Student: The target is Defective in cullin neddylation protein, from Trypanosomatidae; the sequence may be one domain of it: MKNASRTKASVSLMRDRNLSNSSVPAATRPTGPAAKGAVTLFVSKSARSDMELVFDRLHALDKSTQSDTISGKGLAQFFCEVSVEASSLECMVLLWKLGATQQGCITRPEWLLSMYANGIESVAQLRQKLGEWVKDVRESSGAFLLMYTYMYDYIRGEEDRRMTRTTAINGWDVFFGQNKRYAKWKTWAVANLTGDVSRDLWRQLGIFLTMDTDATQSSDDQVLALSWPSAIADFMETDNLPAS
The 75-residue minibinder that serves as the first template: MKKTEEEEEEEEREAEKEVIREFFRRVFKFLFELVQELQFKRTDDDDDDELERMIRAIRRIMQLLFELFEEIMRQ

Here is the predicted structure of the unmutated complex.
Amino acid sequence: MKNASRTKASVSLMRDRNLSNSSVPAATRPTGPAAKGAVTLFVSKSARSDMELVFDRLHALDKSTQSDTISGKGLAQFFCEVSVEASSLECMVLLWKLGATQQGCITRPEWLLSMYANGIESVAQLRQKLGEWVKDVRESSGAFLLMYTYMYDYIRGEEDRRMTRTTAINGWDVFFGQNKRYAKWKTWAVANLTGDVSRDLWRQLGIFLTMDTDATQSSDDQVLALSWPSAIADFMETDNLPAS
Amino acid sequence: MKKTEEEEEEEEREAEKEVIREFFRRVFKFLFELVQELQFKRTDDDDDDELERMIRAIRRIMQLLFELFEEIMRQ
Repeated sequence: MKNASRTKASVSLMRDRNLSNSSVPAATRPTGPAAKGAVTLFVSKSARSDMELVFDRLHALDKSTQSDTISGKGLAQFFCEVSVEASSLECMVLLWKLGATQQGCITRPEWLLSMYANGIESVAQLRQKLGEWVKDVRESSGAFLLMYTYMYDYIRGEEDRRMTRTTAINGWDVFFGQNKRYAKWKTWAVANLTGDVSRDLWRQLGIFLTMDTDATQSSDDQVLALSWPSAIADFMETDNLPAS
Repeated sequence: MKKTEEEEEEEEREAEKEVIREFFRRVFKFLFELVQELQFKRTDDDDDDELERMIRAIRRIMQLLFELFEEIMRQ
């Protein structure tokens, strides 16, 4: 990008290397005649993929040099570019597939590894892949539970061992907003759940809410033999009672 | 016209690189899936610290492998 200073032709500088719009995918590699010694140095830095360039752009929006992450404004811009709301199921699926671990950020290794592992070379490909991933979790309770269980640590934050009740309810609203049994659970939990939500309660609630199927009671009996946490057991007793 | 010997060597080199890319892609996908399975098995008990350490180690190994992969592909 600093090549303009070498062009003594001067006048041609006004147009200066038409920088295509972001929709132009063929970012021409710097294969120009300056490939000799200087390119050797730039090649060691410019061996980056198109998605690493996207990371760099988003990272620059954060204006922080303390960590090599996308957070704050960069993260918000990323969600905008992939068309997800931050408190949506799609966002949870995205963070899960990117292997995000620290609340509110995505690190460079997490980004690069996940993009490479999934063969993603552009934001458009990421959006398409995200649609496939969301479909998978909607069609497979196994995939959904892996994602849901993974997200406990991300949503809780790395410093605490337990998730607050308020945080858990906010998260559950995202994962189970259309689940009828959850609506009853939420009402019960607001009134009756005391204290923080453990990893085991989080996981078992996910299993409890996704194992429905109108299947026989034998399936429920087998899961009951696995010792539900007391909160879920208490909820089940009230859920089986007629409304007063 | 006919491809030069240099063009044939370049095509072979790119084919070898593609084999390497696919190998590392499969390794990373396996490690991502392994982390997910281990995260699913974590509990609040004392054994949770062992799984947490194992997951952390796997993530570090993934990062080191990616750095090695990038170095290999740079050549």
Structures and binding effects alike are computed here, not measured, so whether any design really binds is unknown. The first mutant is F40→L/R42→E/R59→I. What did those binder residues touch?

Tutor: F40, late in helix 1, packs on the target's L145, L146, T149 and R203. R42, in the loop, makes a salt bridge with the target's D153 and lies against R199, while its backbone hydrogen-bonds to R203. R59, in helix 2, packs on T101 and hydrogen-bonds to Y150. Predicted binding is strongly reduced, and the template stays. The model settles on no reliable placement for the mutant, so there are no new contacts to read. A likely factor is charge, since R42→E puts an acid where a base had paired with D153, but the three substitutions can't be separated.

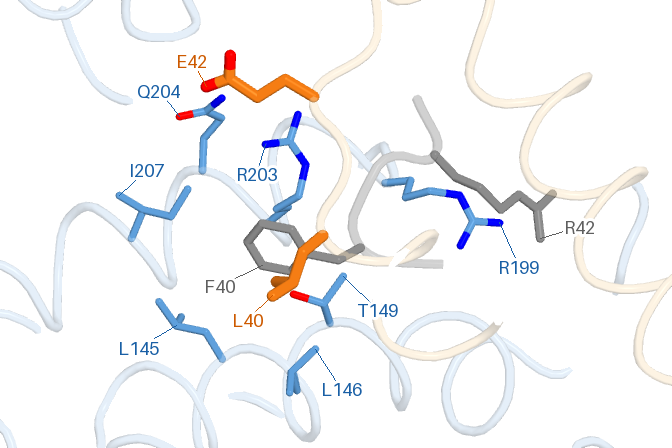
F40→L and R42→E beside the target's L145, L146, T149, R199 and R203, with old side chains gray, new ones orange and target residues blue. Dashes in these pictures mark polar contacts in a single prediction; the discussion ignores those that don't recur across predictions.

Student: From the same template, take E22→Y/Q36→L. Both are in helix 1.

Tutor: E22 only grazes the target's Y116, and Q36 packs on W96. This mutant comes out far behind in the prediction, so the template is kept. Y22 still only grazes Y116, and L36 packs on W96 and Y150, which looks like a gain. But the binder shifts, and F32 trades L113, S114 and A117 for G99. That lost packing may be the cost, though which substitution causes it is unclear.

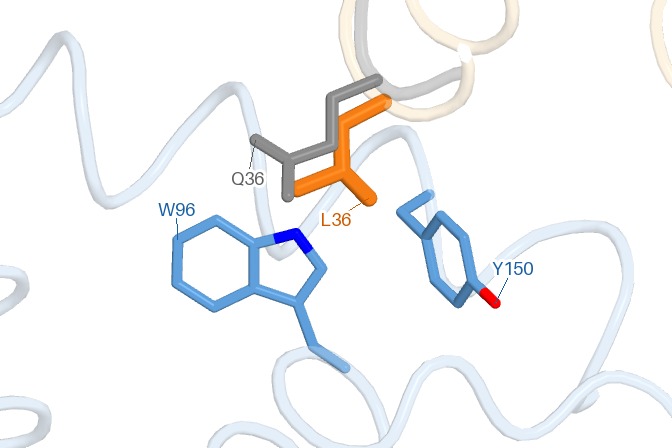
Q36→L near the target's W96 and Y150, with the old binder laid onto the new pose.

Student: Now helix 2: F66→I/F69→W/E70→D?

Tutor: F66 packs on the target's L112 and L113, F69 packs on Y116, and E70 sits near E52, a like charge. The mutant is predicted to destabilize the complex severely, and the template doesn't change. Yet I66 touches L112, L113 and Y116, W69 keeps Y116, and D70 still faces E52. R21 loses its backbone hydrogen bond to Y116, while F28 gains A117 and Q39 gains Y150. These contacts don't account for so large a drop.

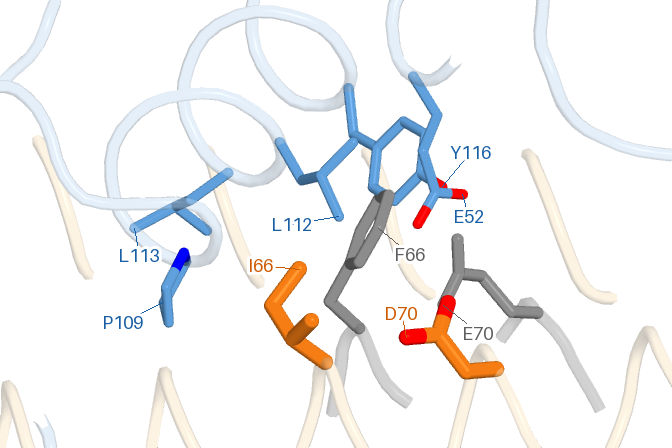
F66→I and E70→D near the target's E52, L112, L113 and Y116.

Student: What about E18→A/Q36→D/F69→Y?

Tutor: E18, in helix 1, has no steady target contact. Q36 packs on the target's W96, and F69 on Y116. Here predicted binding is improved, and this mutant becomes the template. D36 still packs on W96 and now hydrogen-bonds to it as well; Y69 stays on Y116, and A18 touches nothing steadily. The added polar contact at W96 is a plausible reason, but the three substitutions came together, so none can claim the gain.

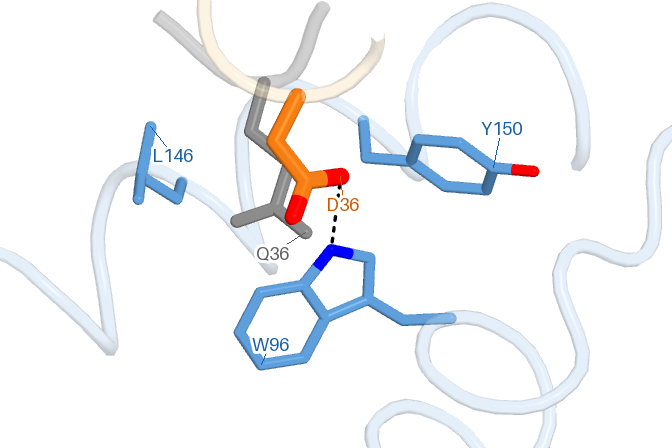
Q36→D near the target's W96, L146 and Y150.

Student: On this new template, R42→E returns, paired with R59→V.

Tutor: Both arginines have the roles they had at the start: R42 pairs with the target's D153 and lies on R199, and R59 packs on T101 and hydrogen-bonds to Y150. The pair is predicted to be very harmful, and the template stands. Again there is no dependable pose to inspect. Both mutants carrying R42→E fare badly, which fits the loss of a positive charge facing D153, but each also replaces R59 with a greasy residue that cannot hydrogen-bond to Y150.

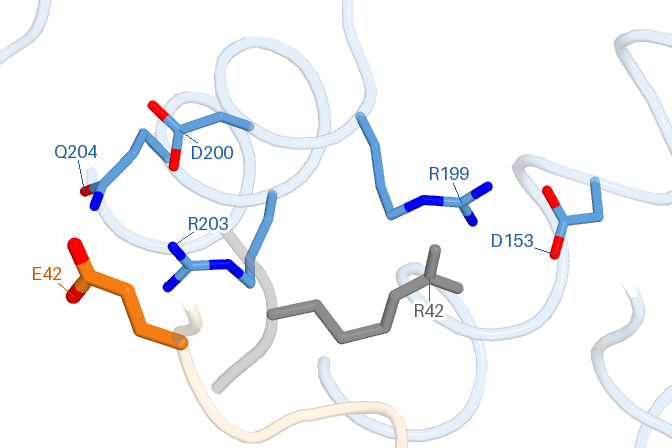
R42→E near the target's D153, R199, D200 and R203.

Student: Next, Q39→M/F66→W?

Tutor: Q39, in helix 1, only brushes the target's T149, Y150 and D153. F66, in helix 2, now packs on L112, L113 and Y116. Predicted binding is essentially unchanged, so the template is kept. M39 packs on Y150 and D153, and W66 covers the same three residues as F66. One large aromatic seems able to stand in for another there.

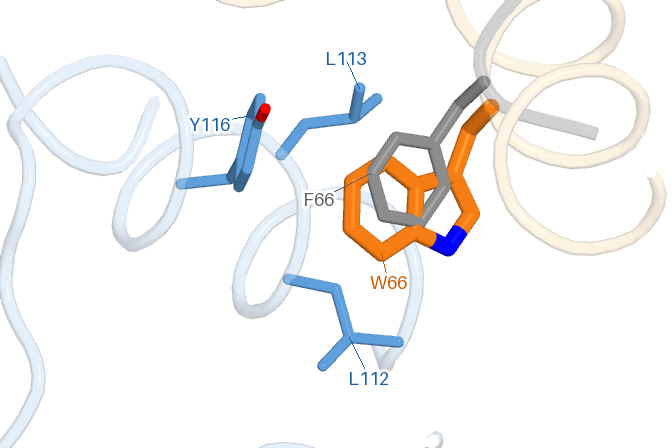
F66→W near the target's L112, L113 and Y116.

Student: And R25→K/F28→R/F66→L, with two changes in helix 1 and one in helix 2?

Tutor: R25 hydrogen-bonds to the backbone of the target's Y116 and packs on Y116 and A117. F28 packs on L113 and Y116, and F66 on L112, L113 and Y116. The mutant falls plainly behind in the prediction; the template remains. K25 keeps only A117, R28 packs on S114 and A117, and L66 holds its three contacts and adds P109. F32 moves from L113, S114 and A117 to W96. A charged residue replacing greasy F28 may contribute, but the effects aren't separated.

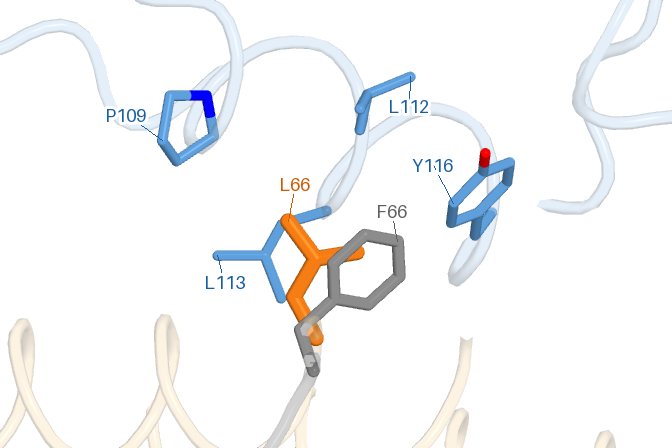
F66→L near the target's P109, L112, L113 and Y116.

Student: Three helix 1 positions next: F24→E/R25→Q/D36→L.

Tutor: F24 grazes the target's Y116, R25 hydrogen-bonds to that residue's backbone and packs on Y116 and A117, and D36 hydrogen-bonds to and packs on W96. The prediction is strongly unfavorable, and the template holds. No trustworthy pose emerges, so new contacts can't be described. L36 cannot make the side-chain hydrogen bond D36 makes to W96, which may matter, but the other two changes could matter as much.

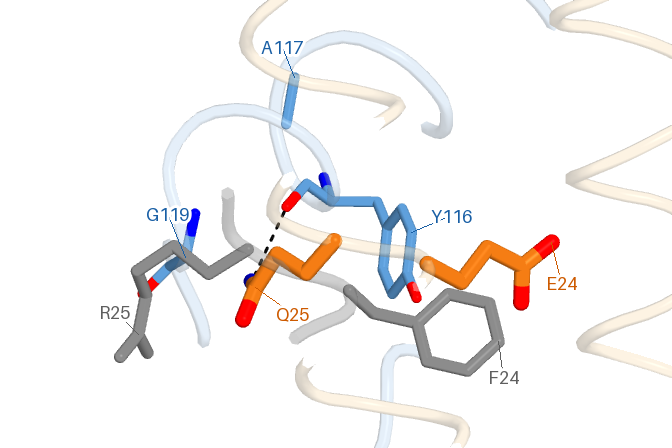
F24→E and R25→Q near the target's Y116, A117 and G119.

Student: Y69→F/Q75→D looks gentler. Is it?

Tutor: Y69 packs on the target's Y116, and Q75, at the binder's tail end, has no steady contact. The pair is predicted to be harmless but no improvement, so the template stays. F69 packs on Y116 just as Y69 did, and D75 still touches nothing steadily. Packing by an aromatic ring seems to be what counts at 69, with the hydroxyl optional.

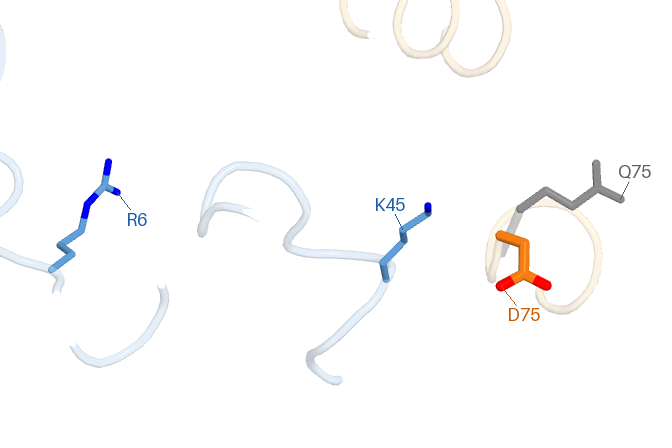
Q75→D, with the target's R6 and K45 drawn.

Student: R42→W/T43→A/M62→W puts a tryptophan in the loop and another in helix 2.

Tutor: R42 has its salt bridge to the target's D153, its packing on R199 and its backbone bond to R203. T43 brushes R199 and R203, and M62 brushes L113. The complex is predicted to be much less stable, and the template is retained. W42 finds no steady contact, although A43 makes a backbone hydrogen bond to R203 and W62 packs on L113. E52 gains a salt bridge with R156, but D44 loses its bond to the backbone of R199, Q63 leaves P109, and F66 leaves Y116. Losing the charge pair with D153 is a reasonable suspect, not an isolated cause.

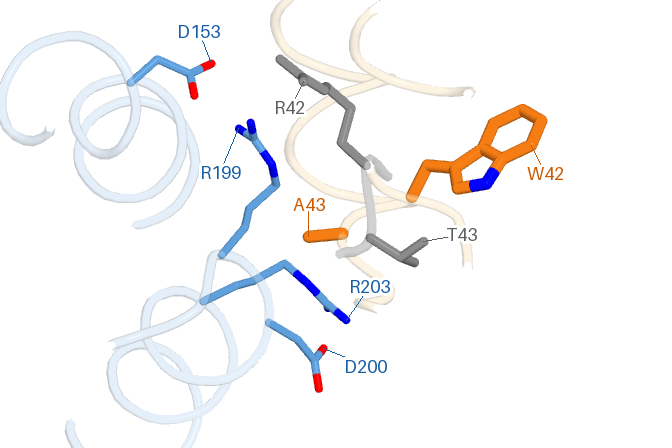
R42→W and T43→A near the target's D153, R199, D200 and R203.

Student: Does the other loop charge matter? Try Q39→E/D44→W/Y69→F.

Tutor: Q39 brushes the target's T149, Y150 and D153. D44 packs on S198 and R199 and hydrogen-bonds to the backbone of R199 and D200, while Y69 packs on Y116. Predicted binding is about the same, and the template is unchanged. E39 now faces D153, a like charge; W44 keeps a backbone hydrogen bond to R199; F69 stays on Y116. Meanwhile D45 forms a salt bridge with R162, packs on S198 and bonds to the backbone of R199. That neighboring acid may make up for the loss of D44.

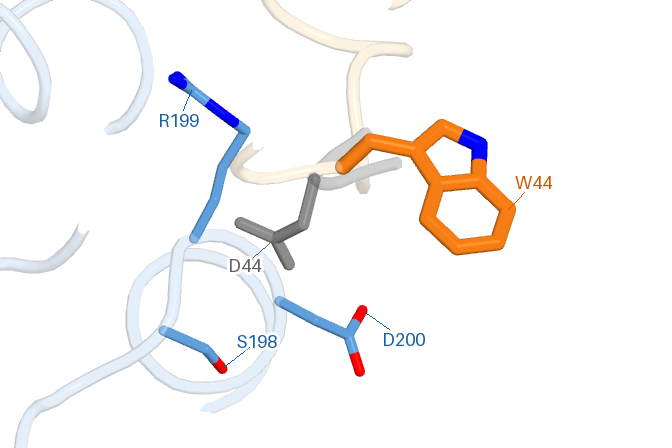
D44→W near the target's S198, R199 and D200.

Student: F24→I/Q63→V, one in each helix?

Tutor: F24 grazes the target's Y116, and Q63 packs on P109. The mutant neither gains nor loses appreciably in the prediction, so the template remains. I24 has no steady contact, and V63 only grazes P109 and L113. Both positions look peripheral, which would explain the tolerance.

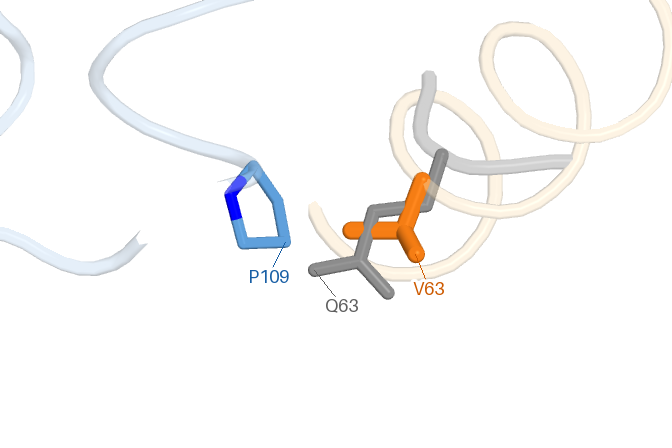
Q63→V near the target's P109.

Student: Then two helix 1 phenylalanines become charged: F32→K/F40→E.

Tutor: F32 packs on the target's L113, S114 and A117; F40 packs on L145, L146, T149 and R203. Predicted binding is sharply reduced, and the template is kept. K32 hydrogen-bonds to the backbone of W96 instead, and E40 packs only on L146. Charged side chains probably suit these largely greasy surfaces poorly, though the shares of the two changes are unknown.

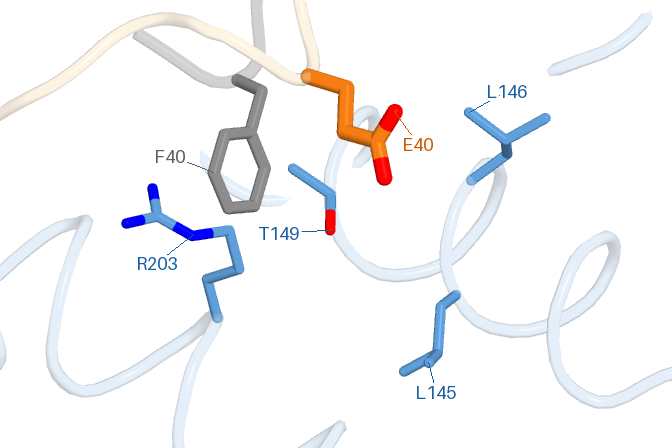
F40→E near the target's L145, L146, T149 and R203.

Student: A milder version at the same positions: F32→Y/F40→M?

Tutor: The old contacts are the same ones. This time the prediction is level with the template, which therefore stays. Y32 keeps L113, S114 and A117 and adds a hydrogen bond to the backbone of S114. M40 holds L145, L146 and T149 but not R203. A long, greasy methionine apparently can fill in for phenylalanine at 40.

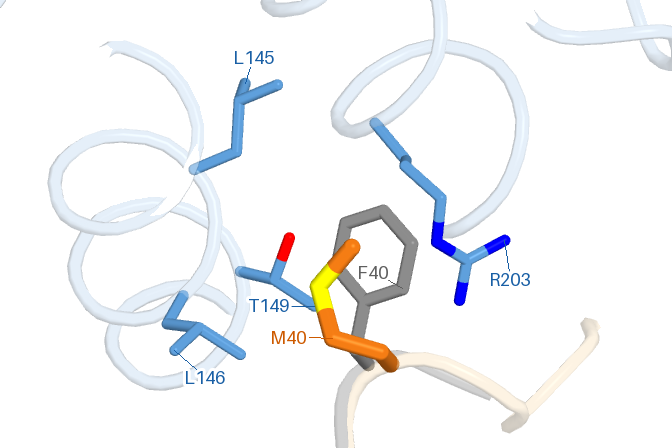
F40→M near the target's L145, L146, T149 and R203.

Student: And D36→V/F40→S/R59→M?

Tutor: D36 hydrogen-bonds to and packs on the target's W96, F40 covers L145, L146, T149 and R203, and R59 packs on T101 and hydrogen-bonds to Y150. The mutant comes out far behind in the prediction, and the template doesn't move. Its pose is too uncertain to read. Serine is small and polar, so it probably covers the greasy patch poorly, but the other two changes may share the blame.

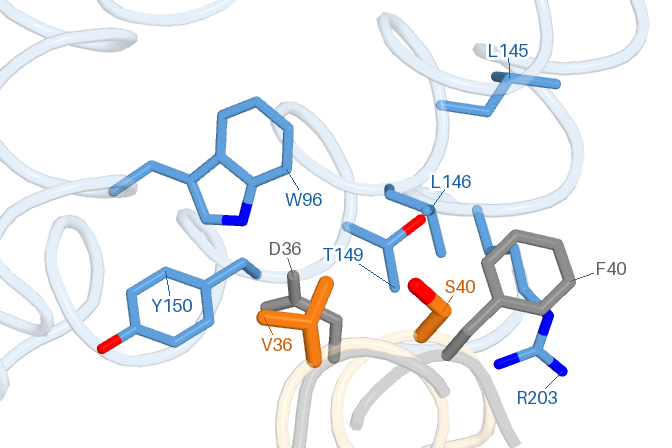
D36→V and F40→S near the target's W96, L145, L146, T149 and R203, with the mutant laid onto the earlier pose.

Student: F32→Y comes back, now with Q39→I.

Tutor: F32 packs on the target's L113, S114 and A117, while Q39 only brushes T149, Y150 and D153. The pair is predicted to stabilize the complex, and it becomes the template. Y32 keeps its packing and adds the hydrogen bond to the backbone of S114; I39 packs on T149 and Y150. R25 gains a backbone bond to Y116 and M62 packs on L113, while R59 leaves T101. Greasy contact from I39 may help, but F32→Y was never tested alone.

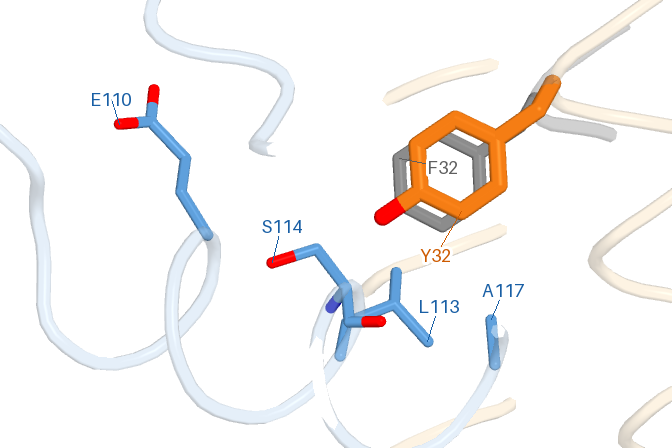
F32→Y near the target's E110, L113, S114 and A117.

Student: On that template, I20→V/D36→I?

Tutor: I20 grazes the target's Y116. D36 hydrogen-bonds to W96 and packs on W96 and L146. The pair is predicted to be very harmful, so the template stays. V20 still grazes Y116, but I36 leaves W96 for L146 and Y150. Y32 also drops L113 and S114 and bonds to the backbone of W96 instead. Losing the polar contact at W96 may be what disturbs the fit, since I20→V is a small change.

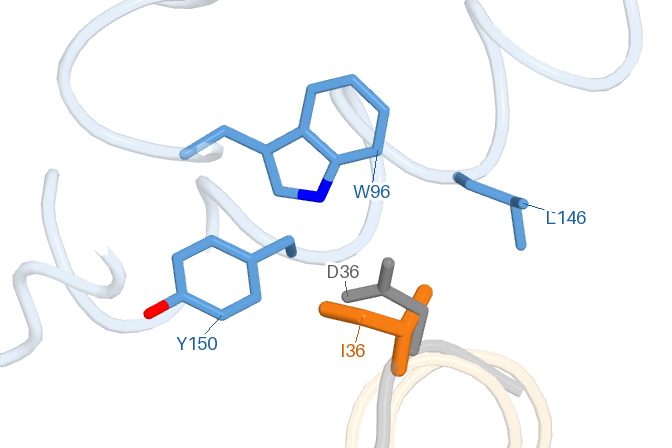
D36→I near the target's W96, L146 and Y150.

Student: And F23→I/E67→H, one in each helix?

Tutor: Neither old residue has a steady target contact. Predicted binding is unchanged, and the template is kept. I23 and H67 touch nothing steadily either, which fits the flat result.

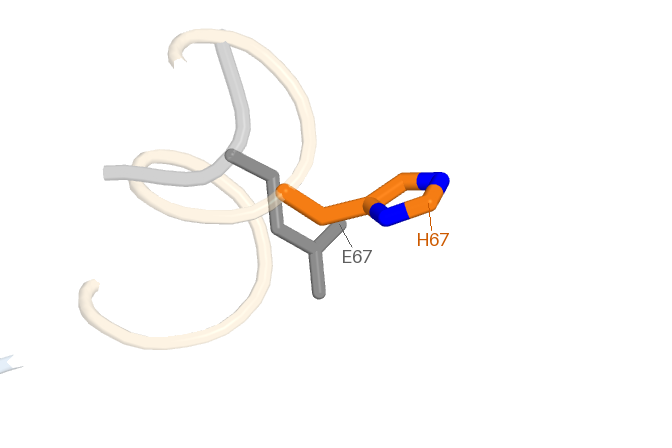
E67→H, with no target residue close enough to draw.

Student: So which design stands as the overall best?

Tutor: The F32→Y/Q39→I mutant, which also carries E18→A, Q36→D and F69→Y. It is predicted to bind better than the starting design: MKKTEEEEEEEEREAEKAVIREFFRRVFKFLYELVDELIFKRTDDDDDDELERMIRAIRRIMQLLFELYEEIMRQ

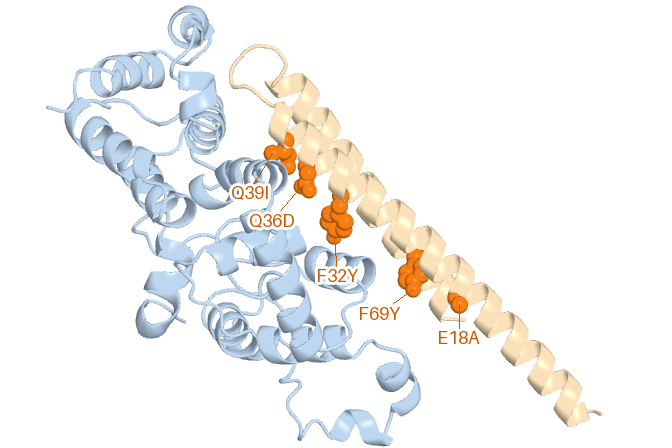
The whole final complex, target pale blue and binder pale orange, with side chains that differ from the start as orange spheres.

Student: What does this target want from a binder, then?

Tutor: The predictions favor a greasy helix 1 face with a few well-placed polar groups. Position 40 wants a large greasy side chain against the target's L145, L146 and T149: phenylalanine or methionine serves, while the mutants with leucine, serine or glutamate there all fall far behind, always alongside other changes. At 32, an aromatic suits L113, S114 and A117, and lysine appears in a failing pair. At 36, aspartate beside W96 is favored; every mutant with leucine, valine or isoleucine there does badly, though never with that change alone. Position 39 is forgiving, with isoleucine in the best design.

In helix 2, 66 and 69 favor aromatics against L112, L113 and Y116, although F69→W occurs only in a failing trio. In the loop, keep R42 facing D153: all three mutants that lose it are predicted to be much worse, again in combinations. Keeping R25 and R59 is prudent on the same mixed evidence. D44 seems replaceable, at least when D45 can take over. Above all, avoid putting charge into the greasy patches or an acid at 42.